# Mutating a minibinder against CheW

The target is the chemotaxis protein CheW from Xanthomonas.

Target sequence: MDALTPDALLGDADAAAQYLTFQLDGETFATSILGIREIIQYRAPTPVPSMPACVRGVINLRGAVVPVVDLQARLGRADSSIGKRSCIVILATEQAQGPQVIGVLVDAVNAVIELADHDIEAAPSFGTHIRRDLLRGMGKVGERFVVLLEMEQVLRVDEIAGETDVLAA

Starting minibinder: GFEEVLEEIEEILEELSERFDVTIRHFVQRDRDSGNYILNIVINPDDADDDDDIRMIILRLRFDEDGRLLDFRIIGVFYN

The two are predicted to dock like this:
Amino acid sequence: MDALTPDALLGDADAAAQYLTFQLDGETFATSILGIREIIQYRAPTPVPSMPACVRGVINLRGAVVPVVDLQARLGRADSSIGKRSCIVILATEQAQGPQVIGVLVDAVNAVIELADHDIEAAPSFGTHIRRDLLRGMGKVGERFVVLLEMEQVLRVDEIAGETDVLAA
Amino acid sequence: GFEEVLEEIEEILEELSERFDVTIRHFVQRDRDSGNYILNIVINPDDADDDDDIRMIILRLRFDEDGRLLDFRIIGVFYN
């Protein structure tokens, strides 16, 4: 029993994993589809005073209050511009204080791709301008590379809320 | 069990792909904590040219080890 075994069908360690590709300011990024709960069209979040700068506000998702993180801004870039294809990716995350659902603003969702471990390379020491612990790596897709984000790290609430105090510019 | 249900679903997906001129991919994962199965289905219509046309649908189904459907969720619907 080879590629048709239940283990192969169940995402064996050597089997390909699925990633959602999306746009941030003309660049393609991706993240594992596993943590994604749903993806909705952009709706303007309600601003909340005293939220970190990368948090646009909150939305009401079927009665639940869900914070919306501007992913581009979280990565140290300019605030996102909202367009026709802007989406909020709803992620189930594990935080120090328990599970939390967080929305992530992206410019557009592109596709679902598969990447095996051998398609993923370590992020270069230069060129991305993104902290290495926020990256899963670089995914090779044909002759191009896609930046793979580690969303559990990107969306750590204690870092979003607290790191500004420590890093005071 | 789940394997038999998956075979039935795969036949349905193939029929839908032909009937509606869509490309359908599916991916199975096991939740190691619960032992449940997660089936992600990605649907791309073959001809999505207009702004109002759907270009991608992502669905997720969850099953127990016996193949009983525990949950169905539309992850997203994406337009041109």

All structures here are models, and every effect on binding is predicted from them rather than measured.

## The binder's third and fourth strands

The first variant carries R60Q. On the binder's third strand, R60 hydrogen bonds to the backbone of target I33 and I36. Predicted affinity is essentially unchanged, and R60 stays. The shorter glutamine makes no lasting contact with the target, which suggests that the arginine's hydrogen bonds bring little net benefit.

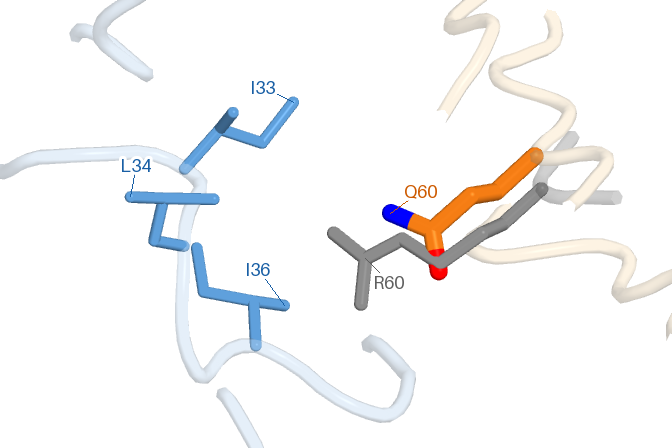
R60Q near target I33, L34 and I36, with the old side chain in gray, the new one in orange and target residues in blue. Each close-up shows one of several predicted models, with close polar atoms joined by dashes; some don't hold up in repeat predictions, and the text doesn't count them.

I75Y changes the fourth strand, where I75 lies against target E38 and I39 and forms a backbone-to-backbone hydrogen bond with I39. Predicted affinity decreases sharply, so the mutation is dropped. The model no longer places the binder reliably. Pairing two backbones requires a close approach, and a bulky tyrosine may hold them apart.

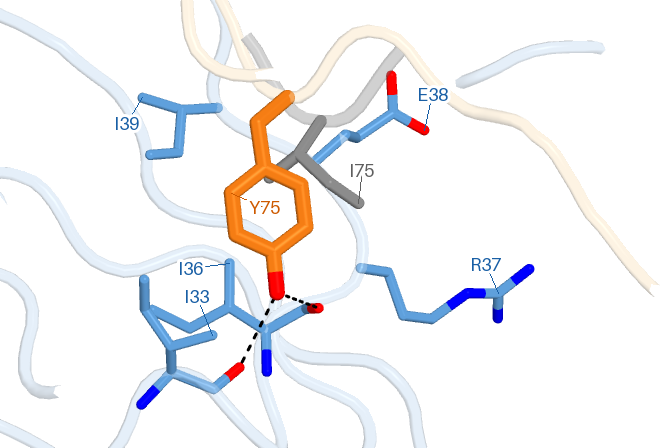
I75Y beside target I33 and I36 through I39.

The next variant combines R25I, M56L, I58F and I75V. Binder R25 hydrogen bonds to the backbone of target V112, M56 touches target A111, I58 rests on target V112, and I75 meets target E38 and I39. This combination comes out far behind in the prediction and is discarded. No dependable binding arrangement emerges. It removes a hydrogen bond donor and reshapes hydrophobic side chains together, so no single mutation can be blamed.

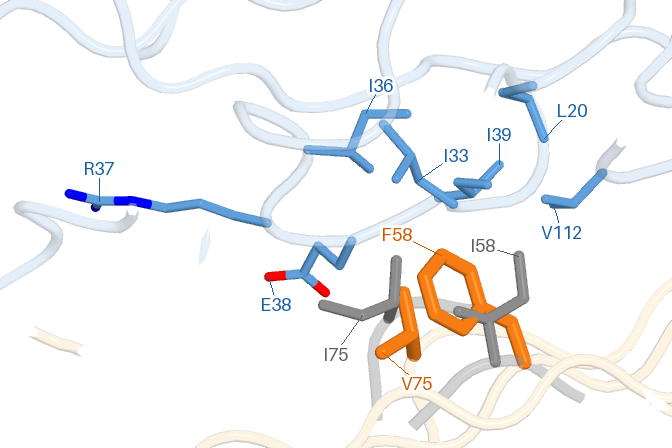
I75V and I58F among target L20, I33, I36 through I39, and V112.

R55F replaces a third-strand arginine that hydrogen bonds to the backbone of target V109 and N110 while sitting close to the positive charge of target R85. Predicted affinity increases, making this the best design so far. F55 now lies against target R85. Elsewhere, binder N40 reaches target I33, and binder D52 forms a salt bridge with target K84. Trading charge repulsion for a flat ring, a good partner for arginine, probably outweighs the lost hydrogen bonds.

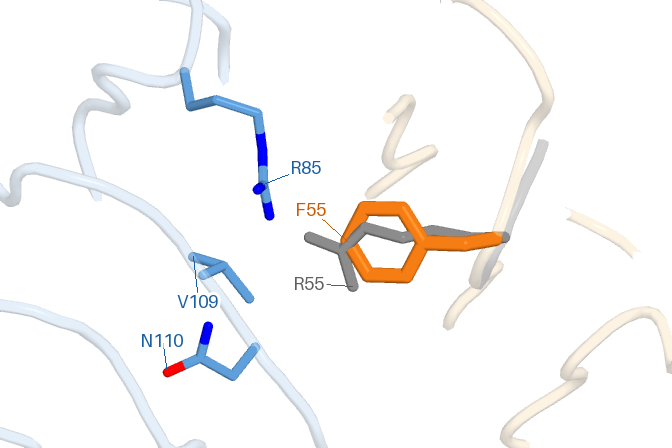
R55F with target R85, V109 and N110.

With F55 in place, M56F alters the neighboring methionine, which touches target A111. The result is a large decrease in predicted affinity, and M56 is kept. The ring spreads over target V109, N110 and A111, but the binder shifts position. Broader contact need not mean a better fit: the site may be unable to take a rigid ring without disturbing the rest of the interface.

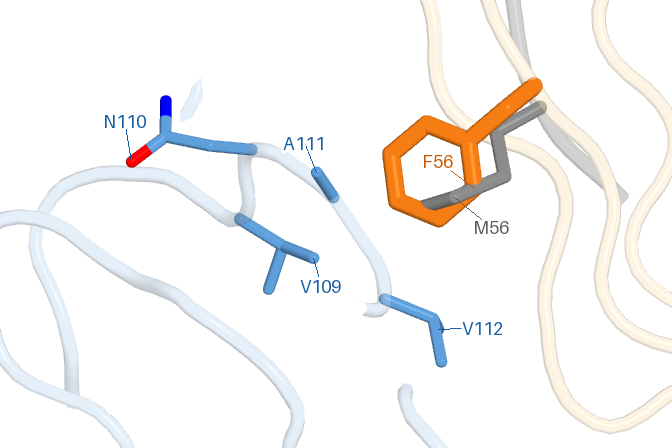
M56F along target V109 through V112.

F55L swaps the ring resting on target R85 for a branched aliphatic side chain. It falls far behind the best design so far in the prediction, so F55 remains. Leucine only grazes target R85, the binder moves, and binder I75 loses touch with target E38. Since leucine is also uncharged, relieving repulsion seems insufficient, and the aromatic face itself probably matters.

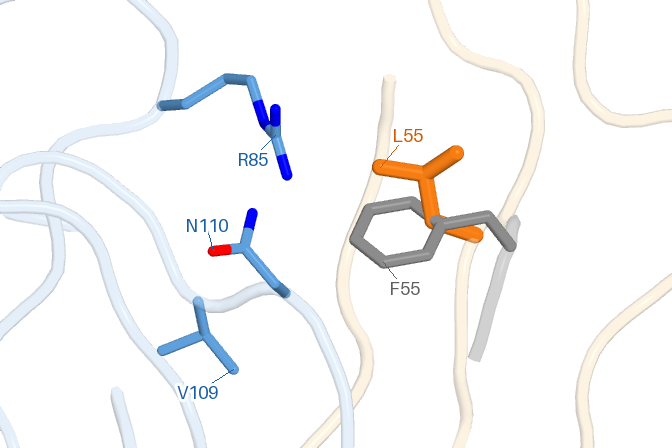
F55L with target R85, V109 and N110.

## The acidic loop and the hydrophobic middle

D52E lengthens a binder loop residue that forms a salt bridge with target K84. Predicted affinity holds about level, and the mutation is not adopted. E52 makes only marginal contact with the lysine, and binder N40 parts from target I33. This particular salt bridge may be worth little, as is common for ion pairs exposed to water.

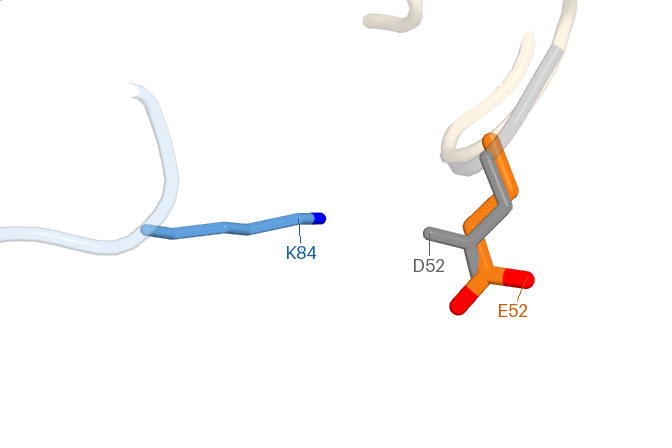
D52E near target K84.

On the binder's second strand, N40T replaces an asparagine that lies against target I33. The variant comes out ahead in the prediction and becomes the best design so far. T40 itself hardly reaches target I33, but binder I58 now contacts that residue, and binder R73 settles against target R37. The benefit may be indirect: threonine suits a β-strand and could let nearby side chains seat better.

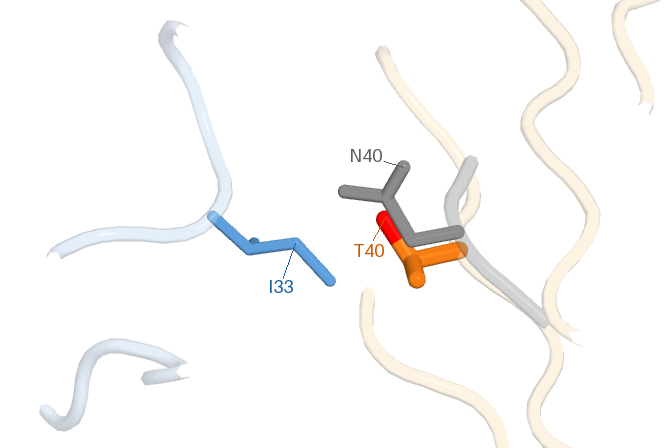
N40T beside target I33.

I58V removes one carbon from the binder isoleucine that now touches both target I33 and V112. There is no appreciable change in predicted affinity, and I58 is retained. Valine only brushes those two residues. Close contact from position 58 therefore seems dispensable, so it may not be what made N40T favorable.

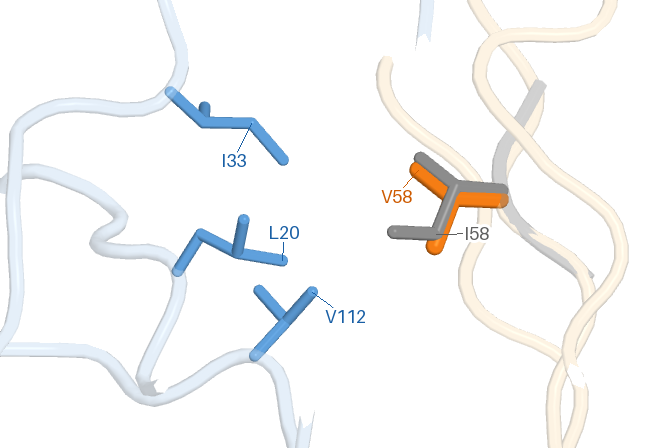
I58V among target L20, I33 and V112.

M56N puts a short amide in place of the methionine over target A111. Predicted affinity decreases steeply, and the variant is set aside. The model cannot settle on a placement for the binder. Asparagine probably covers this nonpolar spot poorly and brings polar atoms that are costly to shield from water.

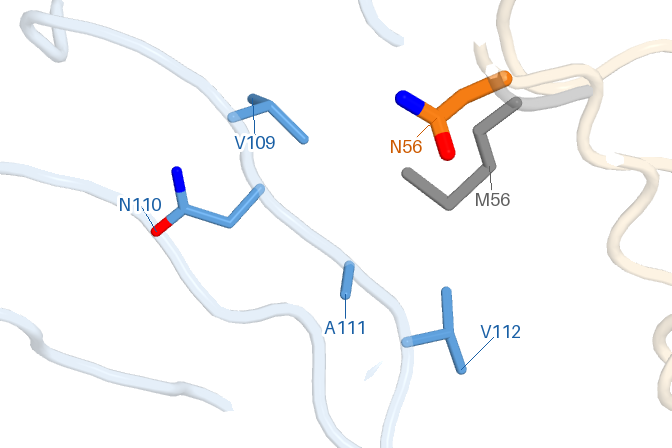
M56N along target V109 through V112.

F78W enlarges a fourth-strand ring that sits against target I39 and V109. The prediction puts this variant far behind, so F78 stays. Tryptophan touches the same two residues, and binder Y37 gains contact with target P6. However, the salt bridge from binder D52 to target K84 disappears, as does the contact of binder R73 with target R37. The larger ring may strain the surrounding fit, though the contacts alone do not explain so large an effect.

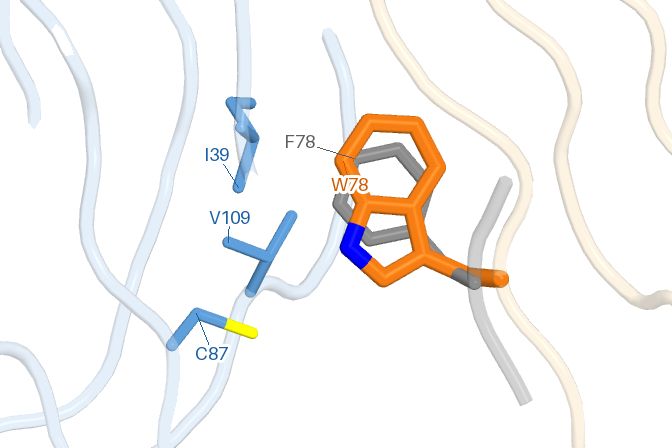
F78W with target I39, C87 and V109.

M56R exchanges the methionine at target A111 for another long, flexible side chain, this time a charged one. Predicted affinity again decreases greatly, and M56 is preserved. The binder's placement becomes uncertain. Taken with the phenylalanine and asparagine variants, this suggests that the site needs a side chain that is both slender and nonpolar.

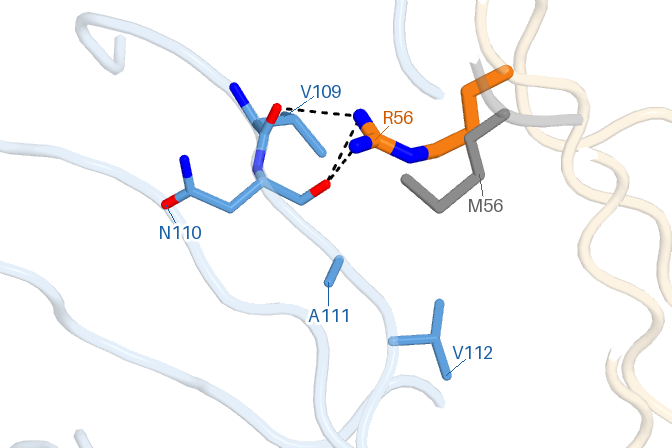
M56R along target V109 through V112.

## The binder's first strand and contacts across the sheet

F27M replaces a first-strand ring that lies over target Q18 and E114. Predicted affinity decreases, so the best design so far keeps F27. Methionine retains both contacts and adds target A16 and A17, while binder T40 reaches target Q18. Yet the binder shifts, losing the hydrogen bond from its Q29 to target Q18 and the contact between its R73 and target R37. The rigid ring may hold the partners in register better than a flexible chain does.

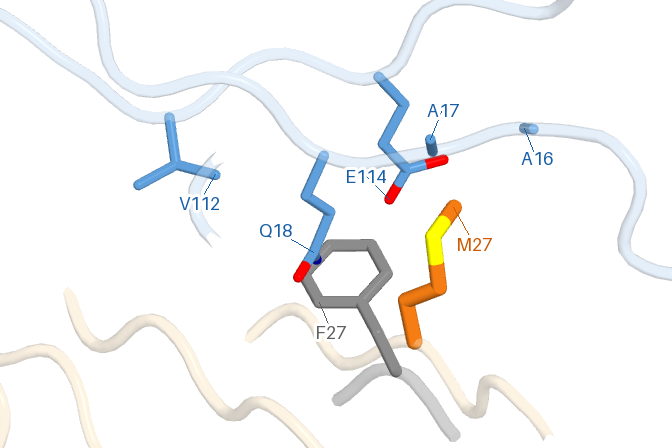
F27M with target A16, A17, Q18, V112 and E114.

Another variant brings together E4D, R30M, I38M and F55I. Binder E4, in the helix, has no persistent target contact, R30 touches target L10, I38 grazes target L34, and F55 rests on target R85. The set comes out behind in the prediction, and none of it is carried forward. D4 and M30 make no lasting contact, M38 still only grazes target L34, and I55 scarcely reaches target R85. Binder I58 and R73 also lose their contacts with target I33 and R37, respectively. Losing the ring at position 55 is a plausible cause, given F55L, but this variant does not isolate it.

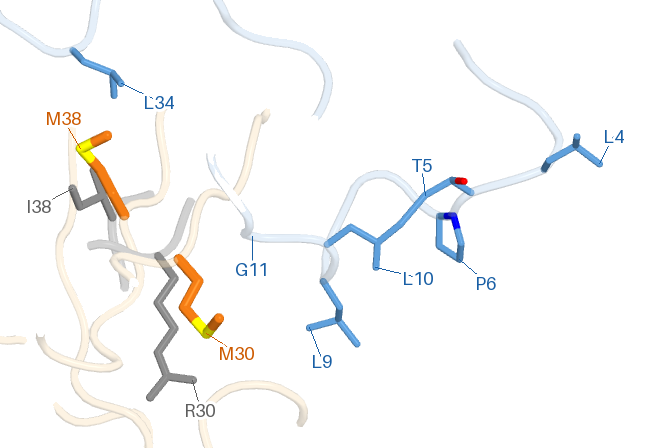
R30M and I38M near target L4, P6, L9, L10 and L34.

Q29H alters a first-strand glutamine that hydrogen bonds to target Q18 and leans on target L34. Predicted affinity increases, and H29 joins the best design so far. Histidine keeps the contact with target L34 but gives up the hydrogen bond. Its compact ring may sit better against the leucine, although no new contact accounts for the gain.

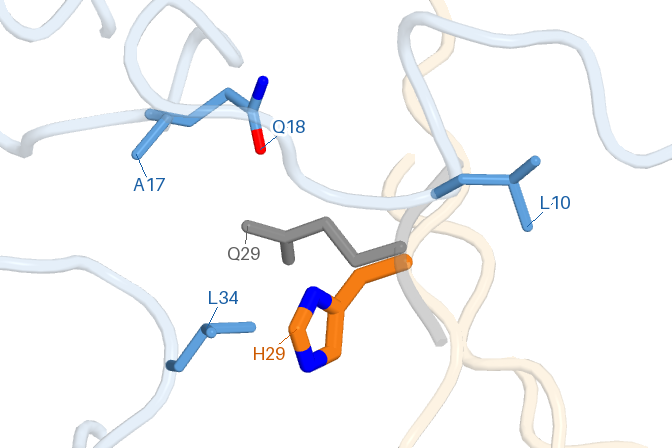
Q29H with target L10, A17, Q18 and L34.

V5A, R30F, D51E and F78L are then tried together. In the current model, binder V5 and R30 have no stable target contact, D51 only brushes target K84, and F78 lies against target I39 and V109. This variant comes out ahead in the prediction, so all four mutations enter the best design so far. A5 still makes no lasting contact, F30 meets target P6, and E51 lies along target K84 and forms a salt bridge with it. L78 keeps both hydrophobic partners, while binder F55 loses its contact with target R85. A ring against proline, a longer acid and a smaller side chain at position 78 could each help, but their contributions cannot be separated.

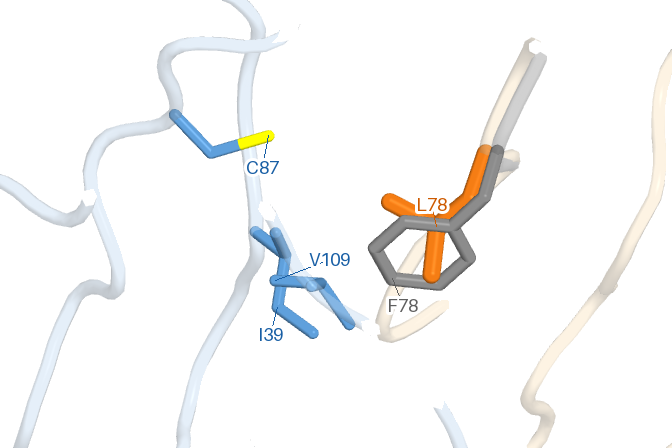
F78L with target I39, C87 and V109.

R60F substitutes a ring for the binder arginine that hydrogen bonds to the backbone of target I33 and I36. Predicted affinity decreases, and R60 is kept. F60 touches target I33 but cannot donate a side-chain hydrogen bond. Glutamine also gave up those bonds, in an earlier background, without a predicted penalty. The problem may therefore be a bulky nonpolar ring beside backbone groups that need a polar partner or water.

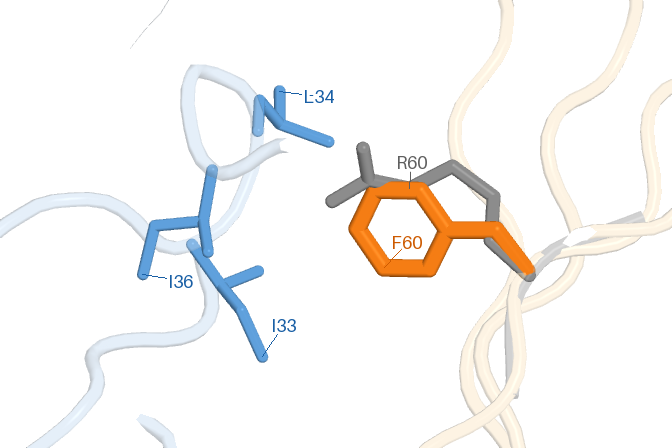
R60F near target I33, L34 and I36.

## The complete interface

The best design overall carries V5A, Q29H, R30F, N40T, D51E, R55F and F78L. It comes out far ahead of the starting minibinder in the prediction, and its interface is modeled with confidence.

Final sequence: GFEEALEEIEEILEELSERFDVTIRHFVHFDRDSGNYILTIVINPDDADDEDDIFMIILRLRFDEDGRLLDFRIIGVLYN

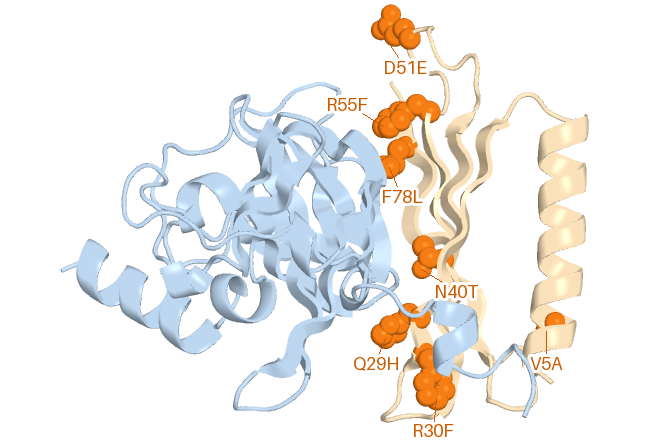
The final complex, with the target in pale blue, the binder in pale orange and the side chains that differ from the start as orange spheres.

Against CheW, the predictions favor a binder sheet that fits closely along the target's strands. Binder I75 pairs its backbone with target I39, and binder R25 hydrogen bonds to the backbone of target V112. Around these, the models favor nonpolar side chains of moderate size: methionine at binder position 56 over target A111 and V112, isoleucine or valine at 58, and leucine or phenylalanine at 78 against target I39 and V109.

Rings are favored at binder position 27, over target Q18 and E114, and at 29, where histidine meets target L34. Phenylalanine is also preferred at 55, near target R85, although that contact does not persist in the final model. Threonine suits binder position 40, and position 60 accepts polar arginine or glutamine. Binder F30 against target P6 and E51 beside target K84 belong to the favored design, but were only tested as part of a group.

The predictions argue against bulky rings at binder positions 56, 60 and 75, tryptophan at 78, polar or charged residues at 56, and leucine or a positive charge at 55. They favor keeping the binder well seated over adding contacts that displace it.